The target is a lipopolysaccharide-assembly protein from Akkermansia glycaniphila. Its binding site centres on a helix, flanked by a second helix on one side and a strand and loops on the other.

Target sequence: MKRTKRTFFLALSGMLLLGTLPGCGYHIGGLKPKALASMKTFNVVMMENRSLEPQAGVLMTSALTDVLQRDGTYEIATRNAGDFRIEGCVTGISFRQERSSYTDSYLSTEIGLQLFVTYNVYSNKTGKLLTSGSTTATSTFFNSGNVQTARTNALSYAVRRAAENIADRLTNG

The starting design is a 64-residue, three-helix minibinder: DHLSKEEQKMVAMLAVIAHRIYPPDEPLSPKDFYRRYKTQKKLIESFSPEEKERLKRQLEQLFQ

Predicted complex (target, then binder):
Amino acid sequence: MKRTKRTFFLALSGMLLLGTLPGCGYHIGGLKPKALASMKTFNVVMMENRSLEPQAGVLMTSALTDVLQRDGTYEIATRNAGDFRIEGCVTGISFRQERSSYTDSYLSTEIGLQLFVTYNVYSNKTGKLLTSGSTTATSTFFNSGNVQTARTNALSYAVRRAAENIADRLTNG
Amino acid sequence: DHLSKEEQKMVAMLAVIAHRIYPPDEPLSPKDFYRRYKTQKKLIESFSPEEKERLKRQLEQLFQ
Repeated sequence: MKRTKRTFFLALSGMLLLGTLPGCGYHIGGLKPKALASMKTFNVVMMENRSLEPQAGVLMTSALTDVLQRDGTYEIATRNAGDFRIEGCVTGISFRQERSSYTDSYLSTEIGLQLFVTYNVYSNKTGKLLTSGSTTATSTFFNSGNVQTARTNALSYAVRRAAENIADRLTNG
Repeated sequence: DHLSKEEQKMVAMLAVIAHRIYPPDEPLSPKDFYRRYKTQKKLIESFSPEEKERLKRQLEQLFQ
């Protein structure tokens, strides 16, 4: 039992040294997850959509593809499956009233939008699950004036944040 | 490699969608549009015929 505590203490000290070096390599991008270390190309399967926002699947598919390609860690495959594929689902979108505000000229209500996304990453060569996860992303808009446009913009922002979160997980571990 | 004219239109619509998802402060330049078009083309080229048909229907609703 004492050897376990000493081993834990030494491992903890190593982690503390990594945390005390303000260099960017400790938590910064460019470190692939081990499950993806040998992977170079990817494809994105059309995202499933279980939310009440009918466009959410298309938005997530397009955004995730764009963010991953712009990152440059992996290259999108054409015509054939890449080394791995990303399958995902928009599992929900919720709205809640954040705050009502009265000003000299109008009433407005701030609405919070929360997007929920899950994903699985499979090897196209073996069919095995390599990694999986979920993310949430939030955005806000005001329920006044052009509310339909504001809602669409807020959804687009949340979609981008979710796509960036997923891409970060696949490029930074 | 050769996308039909209908598929080329879907790729262009996806490139517009990808731009809309980014912050609106920067206007879409021809270079940025071309880069996004190439990325979304690769996406569509990876789709099954069933996925392309689903995409077509969803894009028609978005751009009506």

All structures and binding outcomes here come from computed models rather than measurements. Each variant is built on the running best, initially the starting design, and compared with it. Substitutions are always in the binder.

The first variant makes Arg54→Trp and Leu55→Ala in helix 3. Both original residues touch target Met46; Arg54 also forms a salt bridge with target Glu48, and Leu55 meets target Val58. Incorporating the pair is predicted to reduce affinity sharply. No reliable binding arrangement emerges, so added bulk and lost hydrophobic contact cannot be separated as causes.

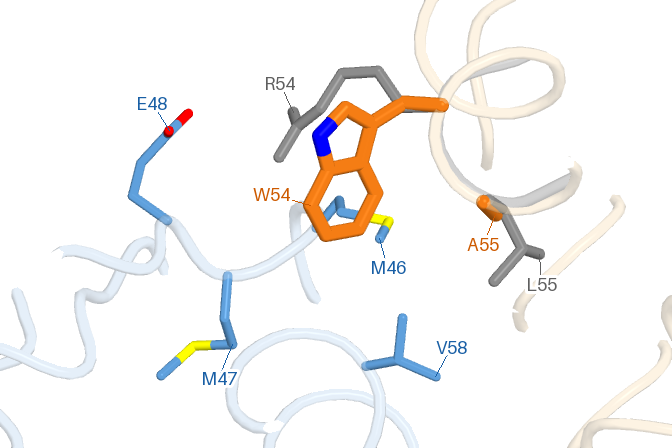
Arg54→Trp and Leu55→Ala overlaid on the earlier pose near Met46, Glu48 and Val58, with old side chains gray, new ones orange and target residues blue. Each close-up shows one of several predicted models, with close polar atoms joined by dashes; some don't hold up in repeat predictions, and the text doesn't count them.

Ser46→Arg replaces a helix 2 residue that grazes target Asn43 and Ala77. The sequence containing it is predicted to bind more loosely. Arginine reaches target Asn80 and Ala81, hydrogen-bonding to the Asn80 backbone, but binder Tyr22 loses its hydrogen bond to target Arg70. Accommodating a larger residue may disturb contacts elsewhere.

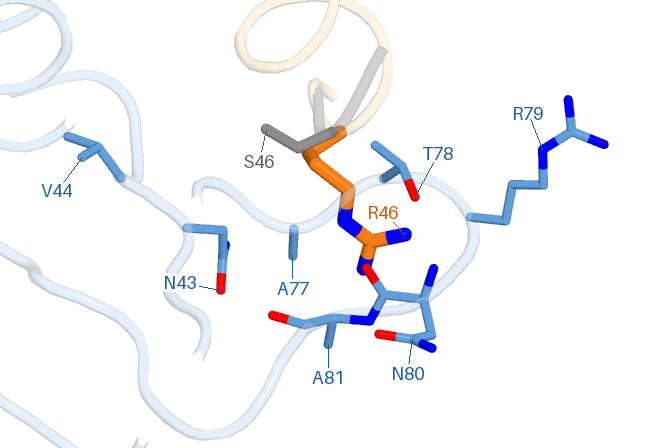
Ser46→Arg beside target Asn43, Ala77, Asn80 and Ala81.

Glu45→Leu alters a helix 2 residue that brushes target Thr78, and Phe47→Leu a loop residue resting on target Met46. If we introduce both, the models show roughly steady binding. Leu47 keeps the methionine contact, while Leu45 lies against Thr78 and makes a backbone hydrogen bond with target Arg79. Binder Leu43 loses touch with target Thr65, perhaps offsetting these gains.

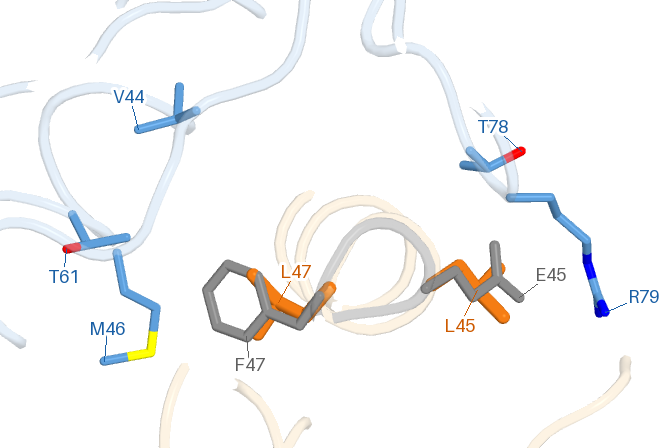
Glu45→Leu and Phe47→Leu near target Met46, Thr78 and Arg79.

Next come Arg20→Ala, in helix 1 at the fringe of target Ser156, and Leu55→Tyr, against target Met46 and Val58. Incorporating them is expected to reduce affinity greatly. Ala20 makes no lasting contact. Tyr55 adds target Thr61 and a hydrogen bond to the Val58 backbone, but the binder shifts and its Glu51 loses a hydrogen bond to the Met46 backbone. The ring may fit poorly, though Ala20 could also contribute.

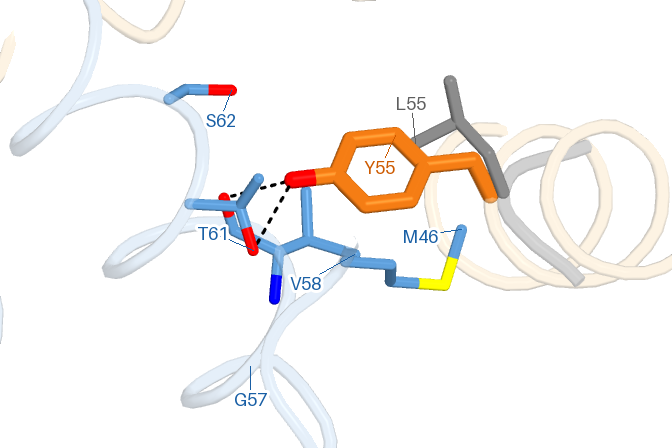
Leu55→Tyr among target Met46, Val58 and Thr61.

In helix 2, Leu43→Lys replaces a residue lying on target Thr61 and Thr65, while Ser46→Phe enlarges the serine near target Asn43 and Ala77. This sequence is predicted to bind far more loosely. The models give no dependable pose; burying a charge and crowding in a ring are both plausible causes.

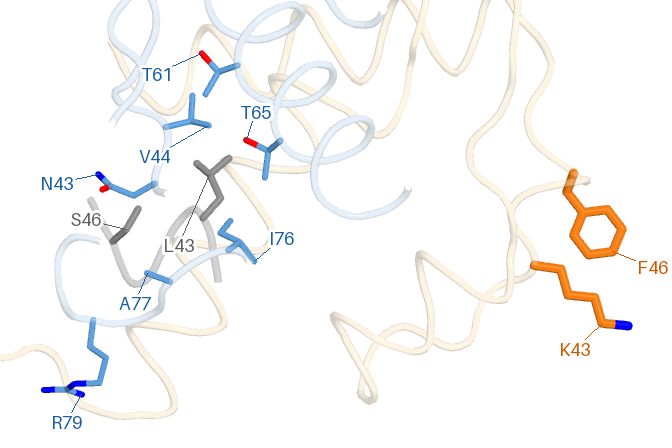
Leu43→Lys and Ser46→Phe overlaid on the earlier pose near target Asn43, Thr61, Thr65 and Ala77.

Lys42→Gln and Leu43→Val change neighbours in helix 2. Lys42 forms a salt bridge with target Glu75 and touches Ile76 and Thr78, while Leu43 covers target Thr61 and Thr65. If we introduce both, predicted binding becomes much looser. The binder's placement is again uncertain. Glutamine lacks the charge and valine the reach, and either could matter.

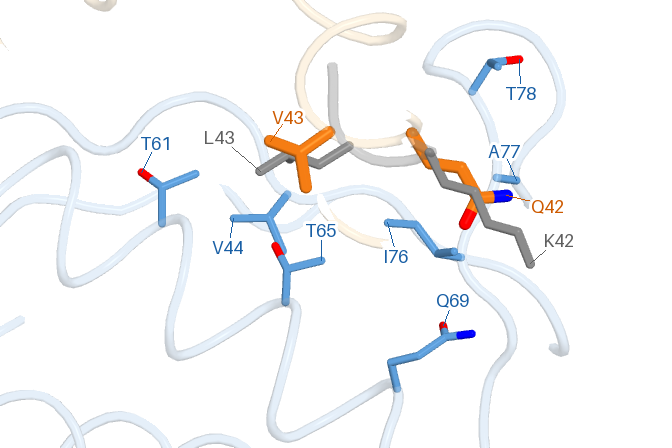
Lys42→Gln and Leu43→Val near target Thr61, Thr65, Ile76 and Thr78.

Arg35→Lys changes a helix 2 residue with no stable target contact, and Arg54→Leu replaces the arginine on target Met46 and Glu48. Incorporating these is predicted to boost affinity, and the variant becomes the running best. Lys35 stays clear of the target, while Leu54 keeps Met46 without the salt bridge. An uncharged side chain may suit the nonpolar methionine, although neither substitution is tested alone.

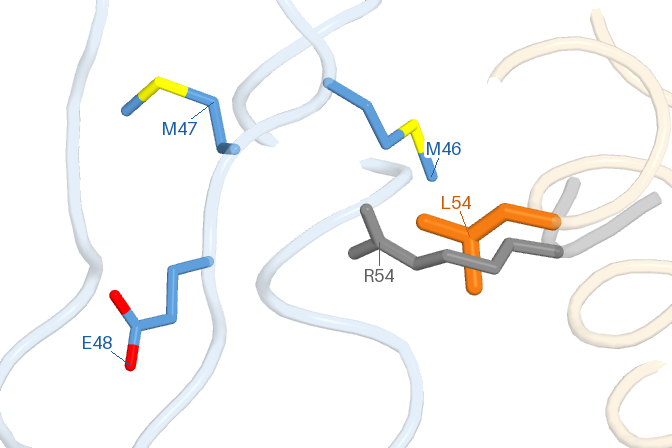
Arg54→Leu beside target Met46 and Glu48.

Gln40→Val removes a helix 2 side chain that rests on target Ser62 and hydrogen-bonds to its hydroxyl and backbone. The resulting sequence is expected to bind more loosely. Valine makes no persistent contact, probably because it is too short to reach the target helix.

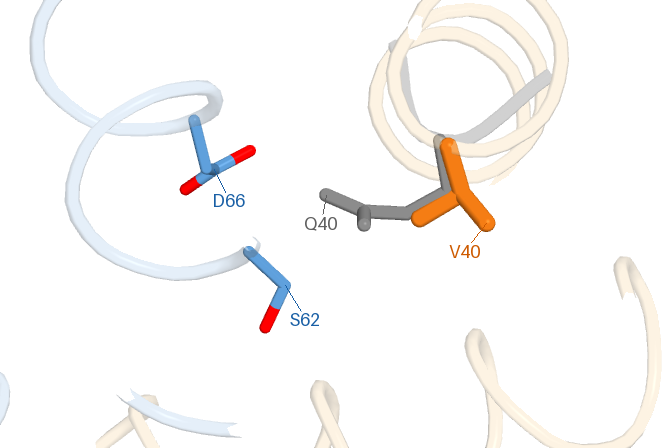
Gln40→Val opposite target Ser62 and Asp66.

Pro24→His changes a loop residue that skims target Asn153, and Ser46→Leu the serine lightly touching target Asn43, Ala77 and Thr78. If we introduce them, the prediction is looser binding. His24 has no regular partner. Leu46 lies against target Asn43, Ala77, Arg79 and Asn80, and contacts form elsewhere, but binder Lys42 loses its salt bridge to target Glu75. Once more, enlarging position 46 may cost a distant polar interaction.

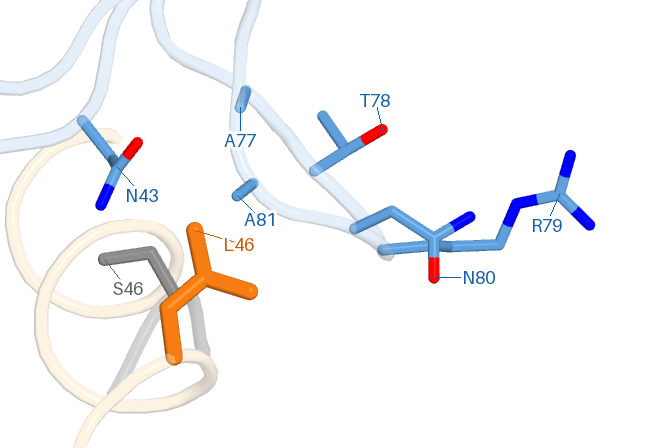
Ser46→Leu among target Asn43, Ala77, Arg79 and Asn80.

Ile21→Asn replaces a helix 1 residue nestled against target Leu59, Ala63 and Arg160. It comes with Leu59→Phe in binder helix 3, at the edge of target Val58. Incorporating both is predicted to reduce affinity severely. Asn21 only grazes isoleucine's partners, Phe59 makes no steady contact, and the salt bridge to target Glu75 disappears. A polar amide probably covers this nonpolar patch poorly, though Phe59 may share the blame.

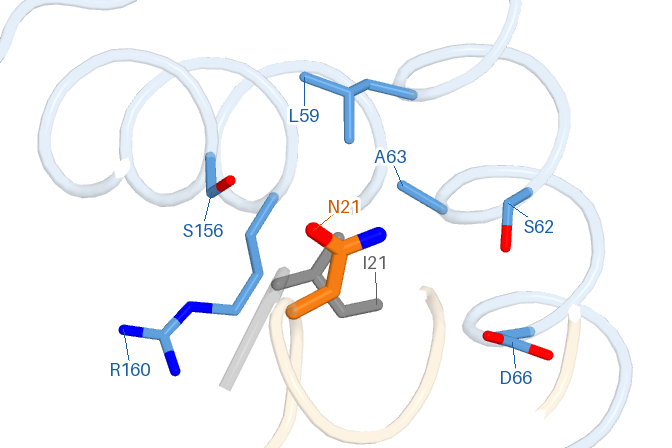
Ile21→Asn facing target Leu59, Ala63 and Arg160.

Leu59→Val alone shortens the binder residue that skims target Val58. This sequence is predicted to bind much more loosely. Valine keeps the light contact, while binder Glu51 loses its hydrogen bond to the target Met46 backbone. The contacts hardly explain so large a change; leucine may support the binder's own fold.

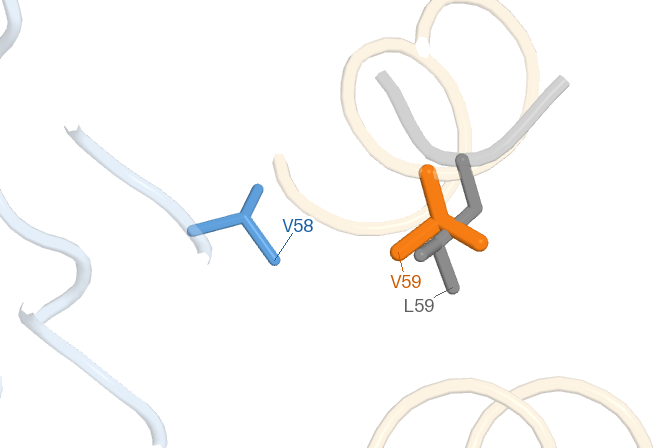
Leu59→Val near target Val58.

In helix 3, Leu54→Gln alters a contact with target Met46, and Leu62→Met one with target Gln55 and Val58. If we introduce the pair, modelled binding holds about steady, and the running best is retained. Both new residues keep the same partners, suggesting that position 54 need not be strictly hydrophobic.

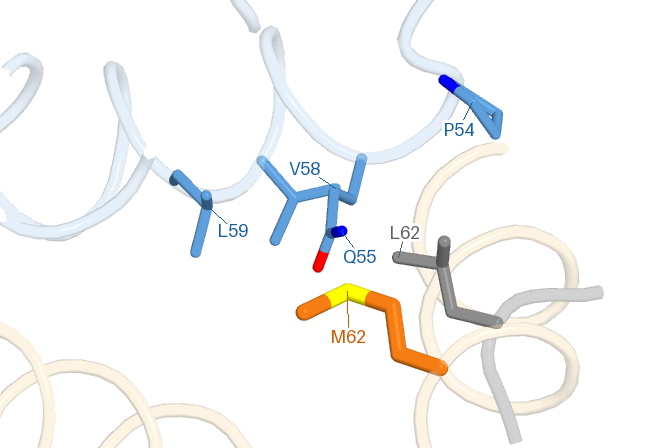
Leu62→Met beside target Gln55 and Val58.

Gln40→Met gives up the glutamine's hydrogen bonds to target Ser62. Incorporating it is predicted to boost affinity, making this the running best. Methionine spreads across target Ser62, Thr65 and Asp66. Binder Leu14 gains a backbone hydrogen bond to Ser62, Ala18 meets target Asp66, and Leu43 trades target Thr61 for Val44. Set beside valine, this suggests that reach and close fit matter more at position 40 than hydrogen bonding.

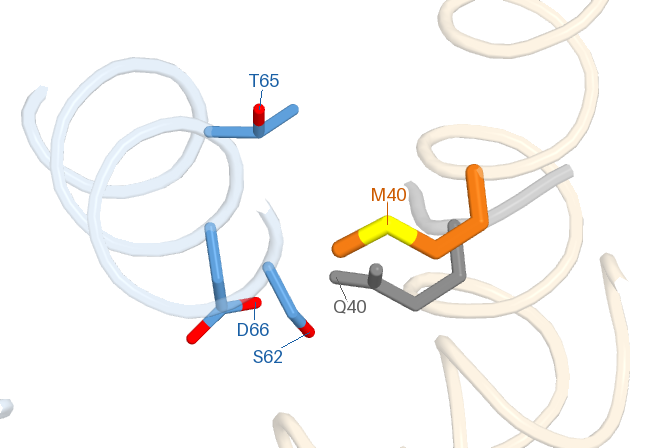
Gln40→Met against target Ser62, Thr65 and Asp66.

Leu14→His changes the helix 1 residue whose backbone bonds to target Ser62, and Leu54→Lys the leucine on target Met46. The sequence containing both is expected to bind far more loosely. His14 touches and hydrogen-bonds to Ser62, while Lys54 leaves Met46 for a salt bridge with target Glu48. These polar contacts may not repay the loss of two leucines.

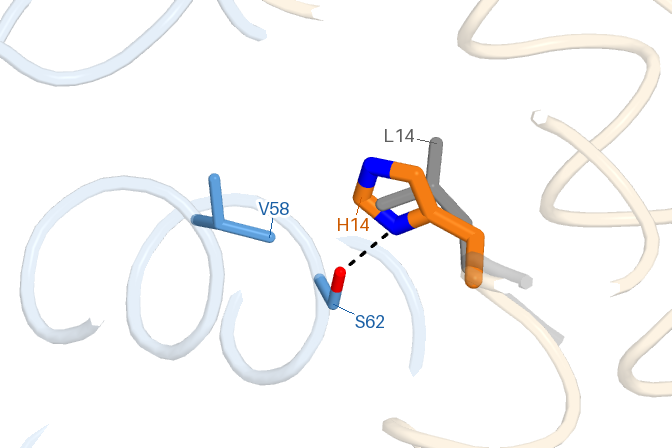
Leu14→His near target Val58 and Ser62.

Leu43→Ile reshapes the helix 2 side chain now touching target Val44 and Thr65. If we introduce it, predicted binding is much looser. Isoleucine keeps Thr65 but exchanges Val44 for target Ile76, and binder Arg36 no longer rests on target Asp66. Since the two residues are isomers, shape is the likely cause: branching next to the backbone, shared by valine, seems unsuitable here.

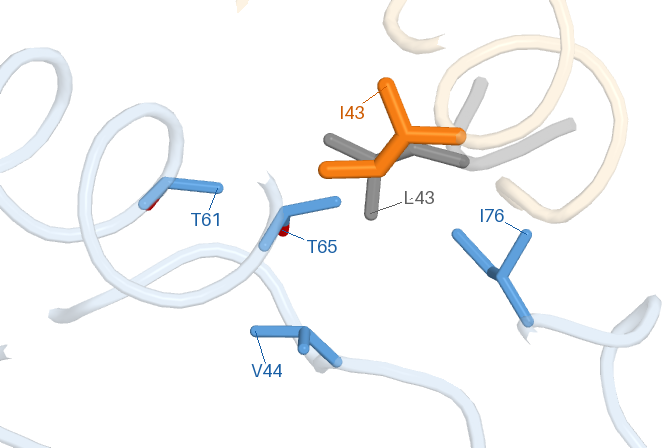
Leu43→Ile among target Val44, Thr65 and Ile76.

Tyr22→Phe removes the hydroxyl from a loop residue lying on target Arg70 and Arg160, and Glu51→Gln neutralizes a helix 3 residue on target Met46. Incorporating them is predicted to boost affinity, and both are kept. Phe22 settles among target Ala63, Val67, Arg160 and Glu164, Gln51 adds target Val45, and binder Ile21 regains target Leu59. Both substitutions may ease burial against nonpolar surface, but their contributions are not separated.

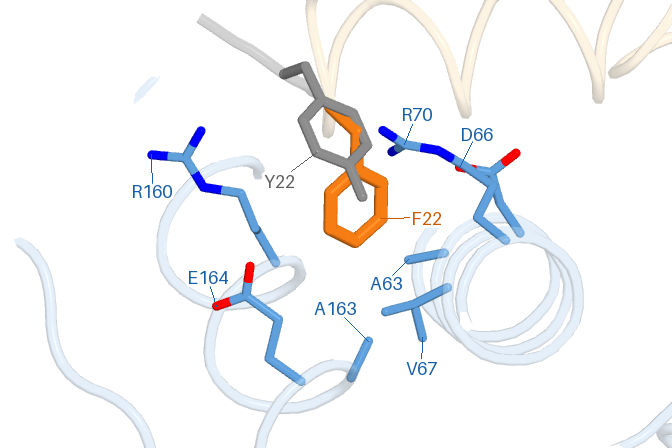
Tyr22→Phe among target Ala63, Val67, Arg160 and Glu164.

This variant is the overall best, carrying Tyr22→Phe, Arg35→Lys, Gln40→Met, Glu51→Gln and Arg54→Leu. Its interface is confidently modelled, and its predicted binding is far stronger than the starting design's.

Final sequence: DHLSKEEQKMVAMLAVIAHRIFPPDEPLSPKDFYKRYKTMKKLIESFSPEQKELLKRQLEQLFQ

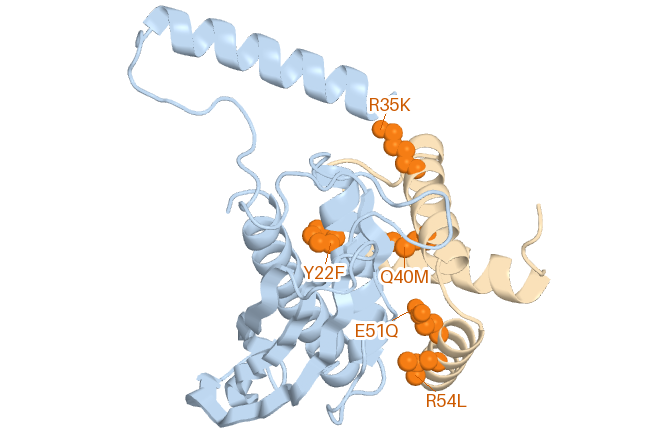
The final complex, with the target pale blue, the binder pale orange and side chains differing from the start as orange spheres.

Against this target, the predictions favor close, largely nonpolar packing. The clearest preferences are a long, flexible methionine at binder position 40, across target Ser62 to Asp66, and leucine at 43, against target Val44 and Thr65. Leucine is also favored at 59, perhaps for structural reasons. Paired substitutions more tentatively support Ile21 and Phe22 around target Ala63 and Arg160, Leu14 near target Ser62, and uncharged residues at 47, 51, 54 and 55 around target Met46. The best model also retains salt bridges from binder Lys42 to target Glu75 and binder Arg36 to target Asp66. The predictions disfavor bulk at 46, valine at 40 or 59, isoleucine at 43, and new polar contacts that come at the expense of existing fit.